# Design review: a minibinder for a HicB-like antitoxin domain

The binder covers a mixed surface on its target, a HicB-like antitoxin domain-containing protein. A strand and a neighbouring helix expose hydrophobic side chains, with many glutamates around them and an acidic stretch beyond the helix.

Target sequence: MKLKIYLQPSEEGGYTVIVPSLPGCISEGETKDEAIKNIREAIELYLEPVEDDVLTVSNAEEFELAI

Starting binder, 82 residues: NKMKIYLKKMYKEIKKKVKKKISKKILKEIKKILEELANYYLSRRALKIIKRLITRNLNRKGMSEERALRRIKKKVKIAISQ

Backbone model:
């Protein structure tokens, strides 16, 4: 799978990296190489399964689906 | 409420993962940032990223805790606007 990233210089120095297809997936680094390393880690973390115990859904059944 | 409980857990996890000595002043600022997140509807995935962002910056060698806090604030602002 290939994901597009946007790498931008930060005002305070270094770089900010976002993943437009993954809302809220952001990282940073002092160099471009560090920023790319860090966004790879962020993407992996973002795509890990999450528990839904933070959200409340009324009148809903809960199922687990293996993929 | 469920979000406040999760954010308190998140704060405790951040304190455990931060290996550098961080002043009580900076930790109080981090706690305030997390408490403010309750005002936004954020996915569990976005919250995991914010936790990692905070921990990485607070642990960064050669960076003052004040500079780390400024980076955290700016990146969190971007993350919540997504």

The binder's third helix runs from target Val50, past Leu45 and Tyr46, to Glu41 and Glu28. Its fourth helix crosses from the target's Glu12 loop to Ile26 and Gly24. All structures and binding outcomes described here come from prediction, and none has been measured. Each mutant is made from, and compared with, the current lead, which is initially the starting binder.

## Helix 3 and the target helix

R52Y in helix 3 and R71K in helix 4 are together predicted to be tolerated, leaving the lead unchanged. Binder Arg52 forms a salt bridge with target Glu41 and rests against Leu45. Tyrosine keeps both partners, with a hydrogen bond replacing the bridge. Binder Lys71 gives up contact with target Glu12 but pairs with Glu28 as well as Glu30.

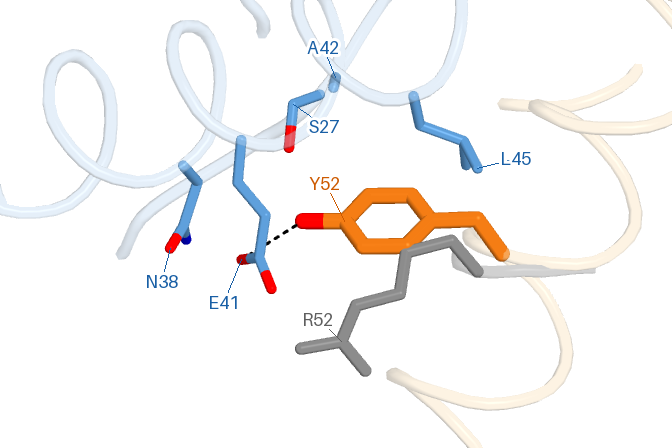
R52Y with target Glu41 and Leu45, showing the old side chain in gray, the new one in orange and target residues in blue. Dashes in these pictures mark polar contacts in a single prediction; some don't hold up in repeat predictions, and the text doesn't count them.

I49W in helix 3, with R60N in the following loop, is expected to hurt severely. Binder Ile49 sits among target Cys25, Ile26, Ala42, Leu45 and Tyr46, while binder Arg60 pairs with target Glu34. The mutant cannot be placed reliably on the target. Tryptophan may be too bulky for this hydrophobic site, though neither mutation is tested alone.

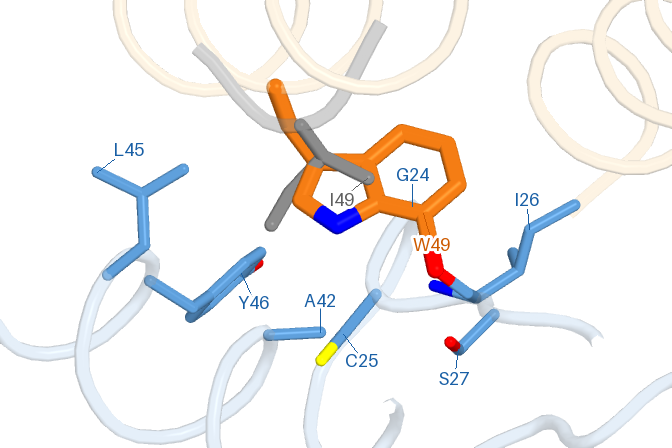
I49W with target Ile26, Ala42, Leu45 and Tyr46.

For R44Q in helix 3, the predicted effect is neutral, and the lead keeps arginine. Glutamine trades a salt bridge with target Asp53 for a hydrogen bond to Asp52, while still touching Val50 and bonding to the Glu51 backbone. Positive charge seems dispensable here.

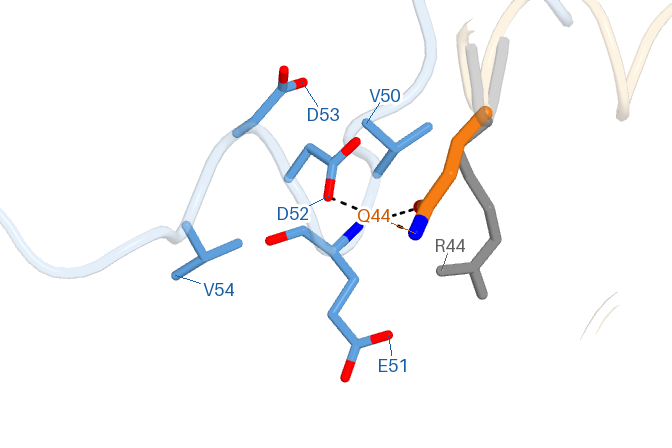
R44Q beside the target stretch from Val50 to Val54.

R56N, late in helix 3, is predicted to strengthen binding and becomes the current lead. Arginine bridges to target Glu28 and Glu41, hydrogen-bonds to Ser27 and touches Asn38, whereas asparagine has no lasting partner. Those losses do not explain a gain. The benefit may be indirect, since binder Lys75 now pairs with target Glu28 and binder Gln82 bonds to the target's Cys25 backbone.

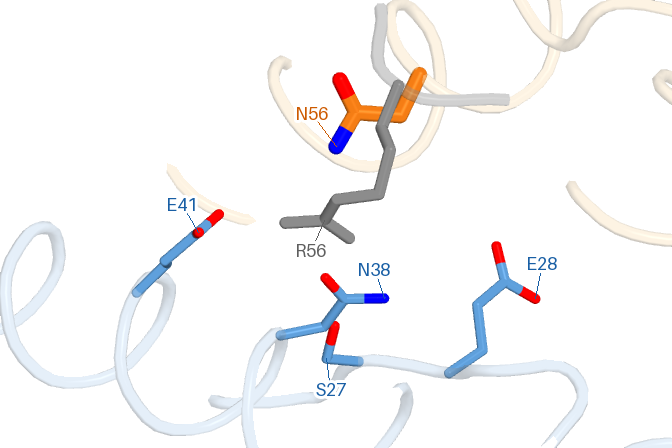
R56N with target Ser27, Glu28, Asn38 and Glu41.

R52H is predicted to be severely damaging. In the current lead, binder Arg52 pairs with target Glu41, hydrogen-bonds to Ser27 and the Asn38 backbone, and lies against Ala42 and Leu45. No dependable bound arrangement emerges with histidine, which is shorter, mostly uncharged and probably unable to span these partners.

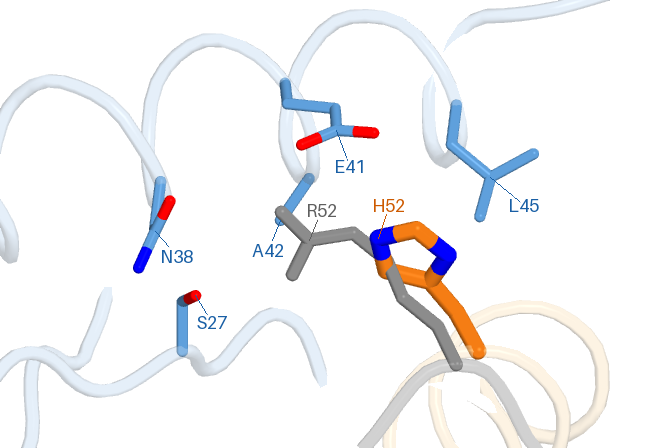
R52H with target Ser27, Asn38, Glu41 and Leu45.

The helix 3 pair R45I and R52T is predicted to destabilize the complex greatly. Binder Arg45 normally lies against target Tyr46 and Val50 and hydrogen-bonds to the backbone of Tyr46 and Glu48. An isoleucine side chain cannot make such bonds, and threonine is probably too short to reach target Glu41. The mutant's placement is uncertain, and either mutation could be responsible.

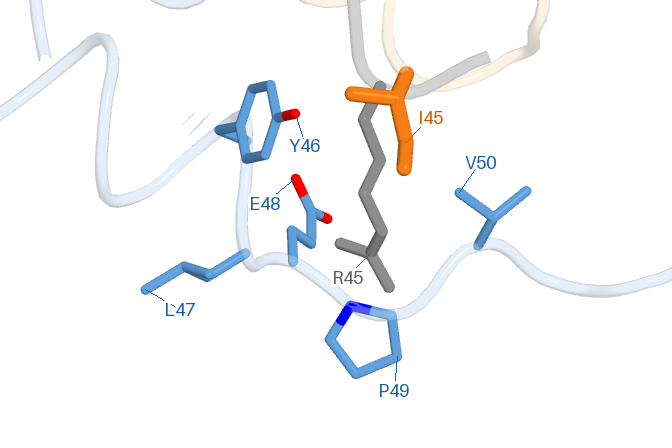
R45I with target Tyr46, Glu48 and Val50.

## The Ile26 strand and its acidic border

A79I in helix 4 is expected to help and is carried forward. Alanine only grazes target Gly24 and Ile26, while isoleucine settles against both. Binder Leu53 also meets target Ile26, although binder Ile49 loses touch with target Ile26 and Leu45. The larger nonpolar side chain plausibly fills space that alanine leaves open.

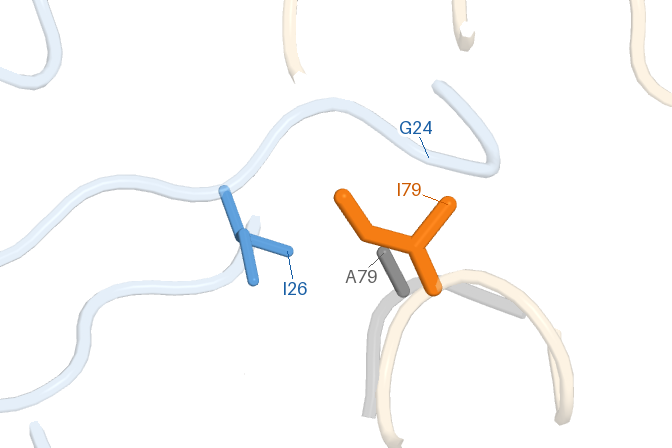
A79I with target Gly24 and Ile26.

N56R with K75L in helix 4 is predicted to be advantageous, and both enter the lead. The restored binder Arg56 regains target Ser27, Glu28, Asn38 and Glu41. Binder Leu75 gives up lysine's hydrogen bond to target Thr16 and its bridge to Glu28, but still lies against Ile26 and Glu28. Leucine may suit this partly hydrophobic spot while freeing the glutamate for other partners, including binder Arg60. This comparison does not separate the two mutations.

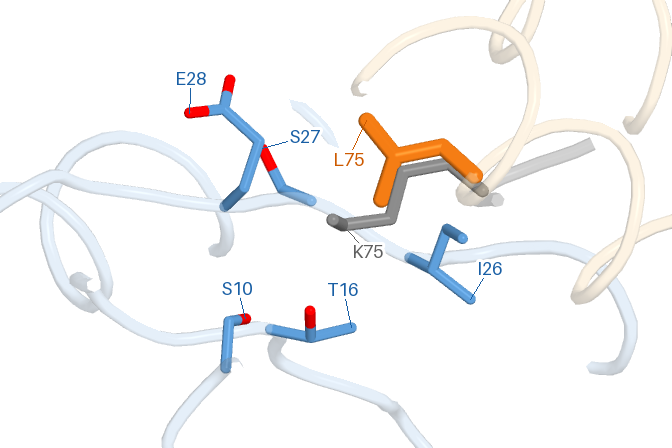
K75L with target Thr16, Ile26 and Glu28.

L53E in helix 3, combined with R60V, is predicted to weaken binding. Binder Leu53 covers target Ile26. Glutamate instead hydrogen-bonds to target Ser27 and brings a negative charge close to Glu28. Valine, meanwhile, loses the bridges from binder Arg60 to target Glu28 and Glu34. Repulsion and the loss of hydrophobic and ionic contacts may all contribute.

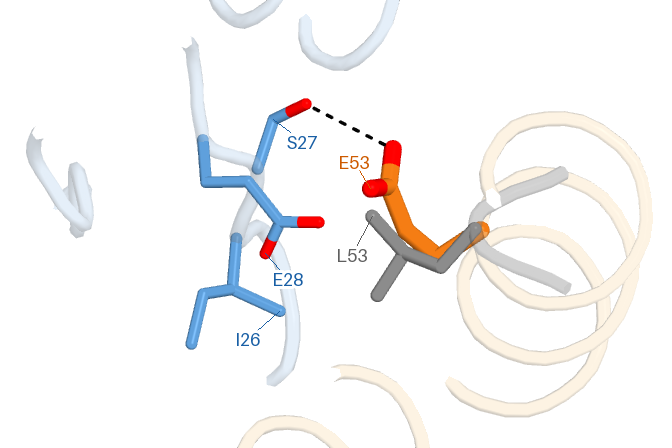
L53E with target Ile26, Ser27 and Glu28.

For R52K with the loop mutation M63L, the predicted effect is negative. Lysine stays against target Leu45 but loses arginine's bridge to Glu41, suggesting that charge alone is not enough. Binder Met63 only brushes target Glu30, and leucine there makes no persistent contact. R52K is therefore the likelier cause, although it is not isolated.

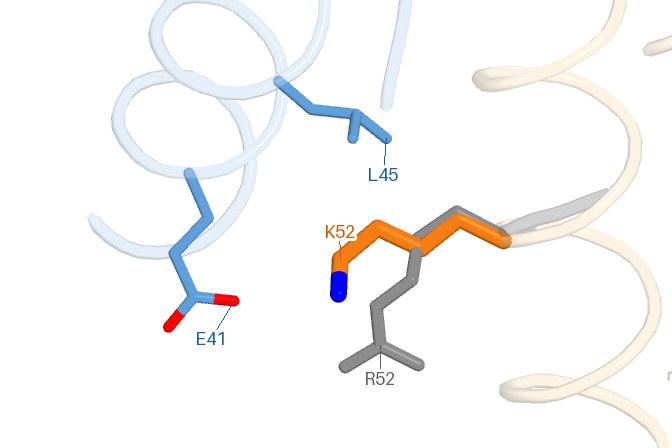
R52K with target Glu41 and Leu45.

R60W is predicted to be tolerated, with no gain to carry forward. Tryptophan replaces salt bridges to target Glu28 and Glu34 with close packing against Glu28, Glu30 and Glu34. Its broad ring may compensate for the missing charge, so this loop position does not appear to require arginine.

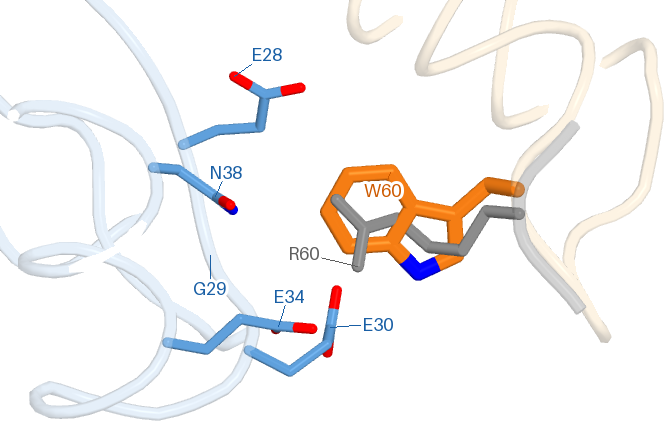
R60W with target Glu28, Glu30 and Glu34.

R56Q is expected to hurt. Glutamine holds none of arginine's contacts with target Ser27, Glu28, Asn38 and Glu41. Binder Arg52 takes over target Ser27 and Asn38, but this apparently does not make up for removing a positive charge from between the glutamates.

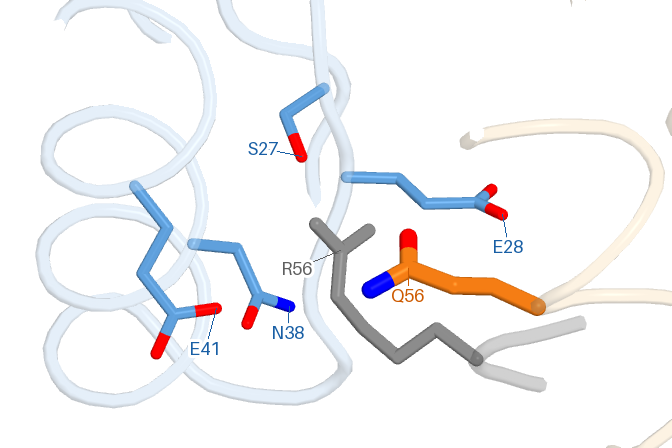
R56Q with target Ser27, Glu28, Asn38 and Glu41.

L53Y is predicted to weaken binding sharply. Binder Leu53 lies against target Ile26, near the middle of the interface, and the tyrosine mutant gives no trustworthy model of the complex. A large, rigid ring with a polar tip may not fit where leucine does.

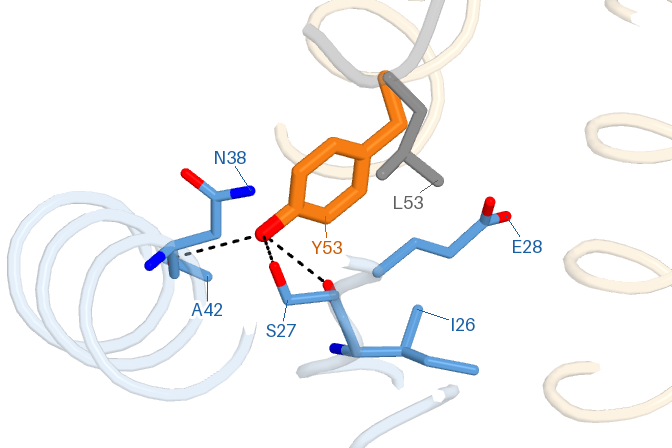
L53Y with target Ile26, Ser27, Asn38 and Ala42.

R56N, now made in the lead carrying Leu75 and Ile79, is predicted to be damaging. Asparagine again gives up arginine's contacts, and binder Arg60 and Arg71 also lose their bridges to target Glu28. The same mutation is favourable in the starting binder, where Lys75 picks up that glutamate. Leucine cannot do so, which may explain why both asparagine and glutamine fall short in this background.

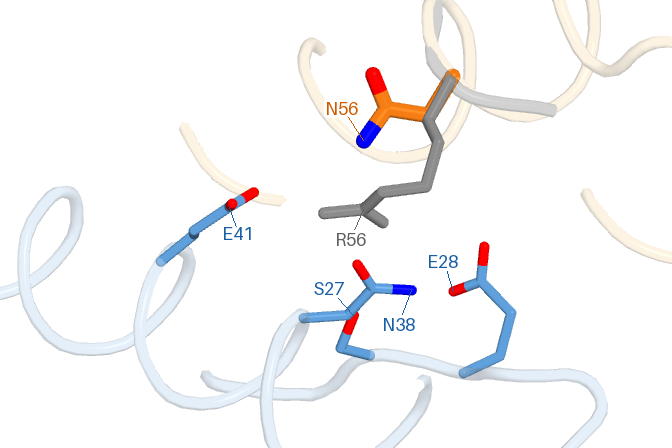
R56N beside target Ser27, Glu28, Asn38 and Glu41.

## The Glu12 loop and the ends of the interface

R67L and K74R, both in helix 4, are predicted to stabilize the complex and join the current lead. Binder Lys74 scarcely reaches target Ser10 and Glu11, whereas arginine hydrogen-bonds to Ser10 and Thr16 and pairs with Glu12. Binder Leu67 rests on target Glu12, replacing a hydrogen bond to its backbone and a bridge to Glu30. The ability of binder Arg74 to donate hydrogen bonds in several directions is a plausible explanation, but the credit belongs to the pair.

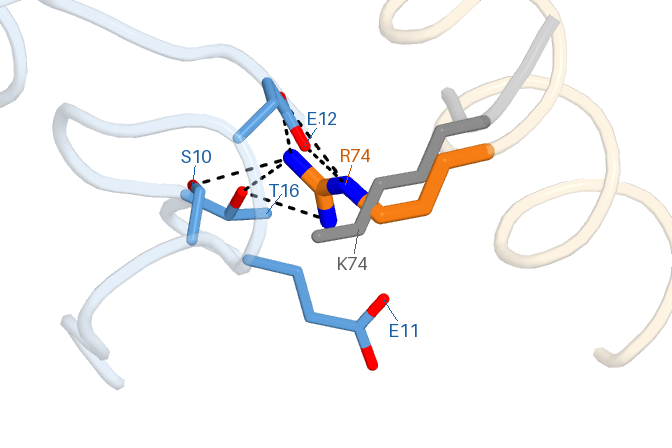
K74R with target Ser10, Glu11, Glu12 and Thr16.

The predicted effect of R45N is negative. Asparagine keeps the hydrogen bonds to the target backbone at Tyr46 and Glu48 and adds Leu45, but no longer reaches Val50. Nearby, binder Lys48 loses its hydrogen bond to target Leu45, and binder Ile49 and Arg52 lose packing against target Ala42 and Leu45, respectively. The shorter side chain may make its bonds at the expense of its neighbours' fit.

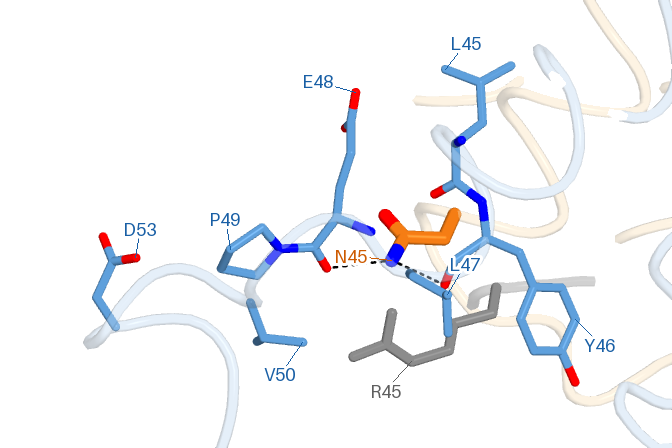
R45N with target Leu45, Tyr46, Glu48 and Val50.

Q82I, at the binder's C terminus, is expected to hurt. Glutamine hydrogen-bonds to the backbone of target Gly24, while isoleucine leans on Pro23 instead. At this edge, the polar bond seems worth more than the nonpolar contact.

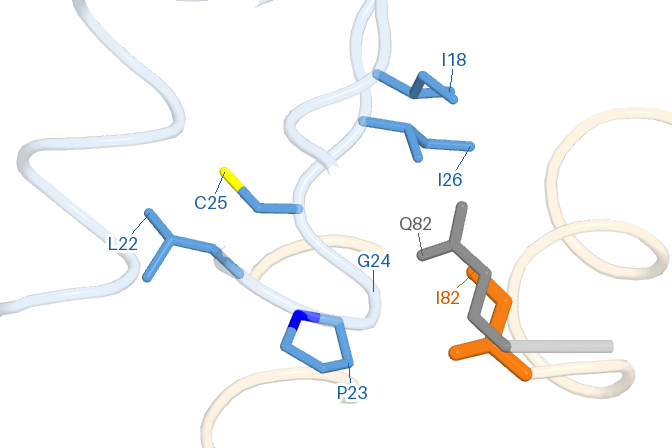
Q82I with target Pro23 and Gly24.

N57H in helix 3 and R71H in helix 4 are together predicted to weaken binding. Binder His57 preserves asparagine's hydrogen bond to target Glu28. Binder His71 still touches and hydrogen-bonds to target Glu12, but loses arginine's bridges to Glu12, Glu28 and Glu30 and its bond to the Gly13 backbone. Binder Arg56 also lets go of target Ser27, Asn38 and Glu41. The lost charge at binder position 71 is a likely cause, though N57H may contribute.

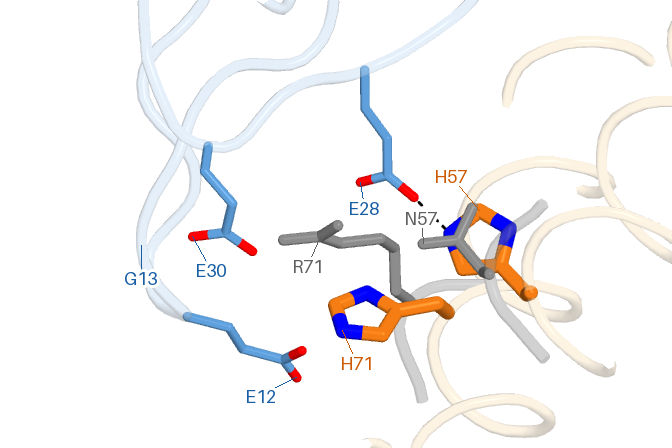
R71H and N57H with target Glu12, Gly13, Glu28 and Glu30.

## The whole interface

The best design of the series differs from the start by R67L, K74R, K75L and A79I, with binder position 56 back at arginine. It is predicted to bind far better than the starting binder, and its interface is modelled with confidence.

Final sequence: NKMKIYLKKMYKEIKKKVKKKISKKILKEIKKILEELANYYLSRRALKIIKRLITRNLNRKGMSEELALRRIKRLVKIIISQ

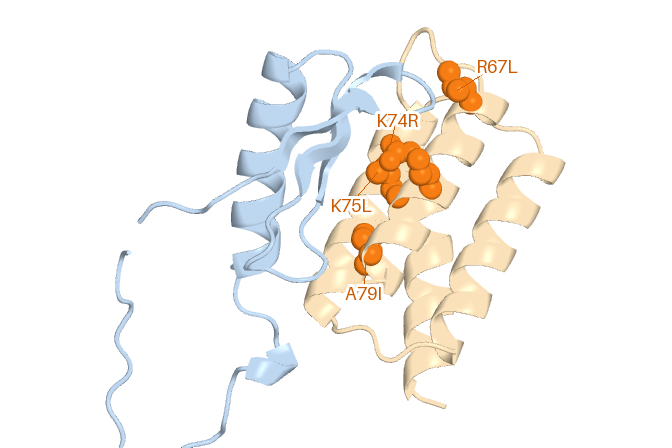
The final complex, with the target in pale blue, the binder in pale orange and side chains that differ from the start as orange spheres.

The predictions favor an aliphatic centre surrounded by long, positively charged side chains. Binder Leu53, Leu75, Ile78 and Ile79 cover target Ile26, while binder Ile49 meets target Ala42 and Tyr46. Isoleucine is preferred over alanine at binder position 79.

Around that centre, binder position 52 needs a side chain that bonds to target Glu41 while lying against Leu45, as arginine and tyrosine do. Arginine is favored at binder position 45, where it reaches both the target backbone and Val50, and at position 56 once Leu75 and Ile79 are present. Binder Arg71 and Arg74 engage the target's Glu12 loop, although the evidence for each comes from paired mutations. Binder position 82 appears to prefer a hydrogen-bonding side chain. There is more freedom at binder positions 44 and 60, which accept glutamine and tryptophan, respectively.

The predictions argue against shortening binder Arg45 or Arg52, and against a bulky aromatic at binder position 53 and probably 49. An acidic side chain beside target Glu28 also looks unfavourable. Before removing a positive charge near that glutamate, check whether another binder residue can take its place.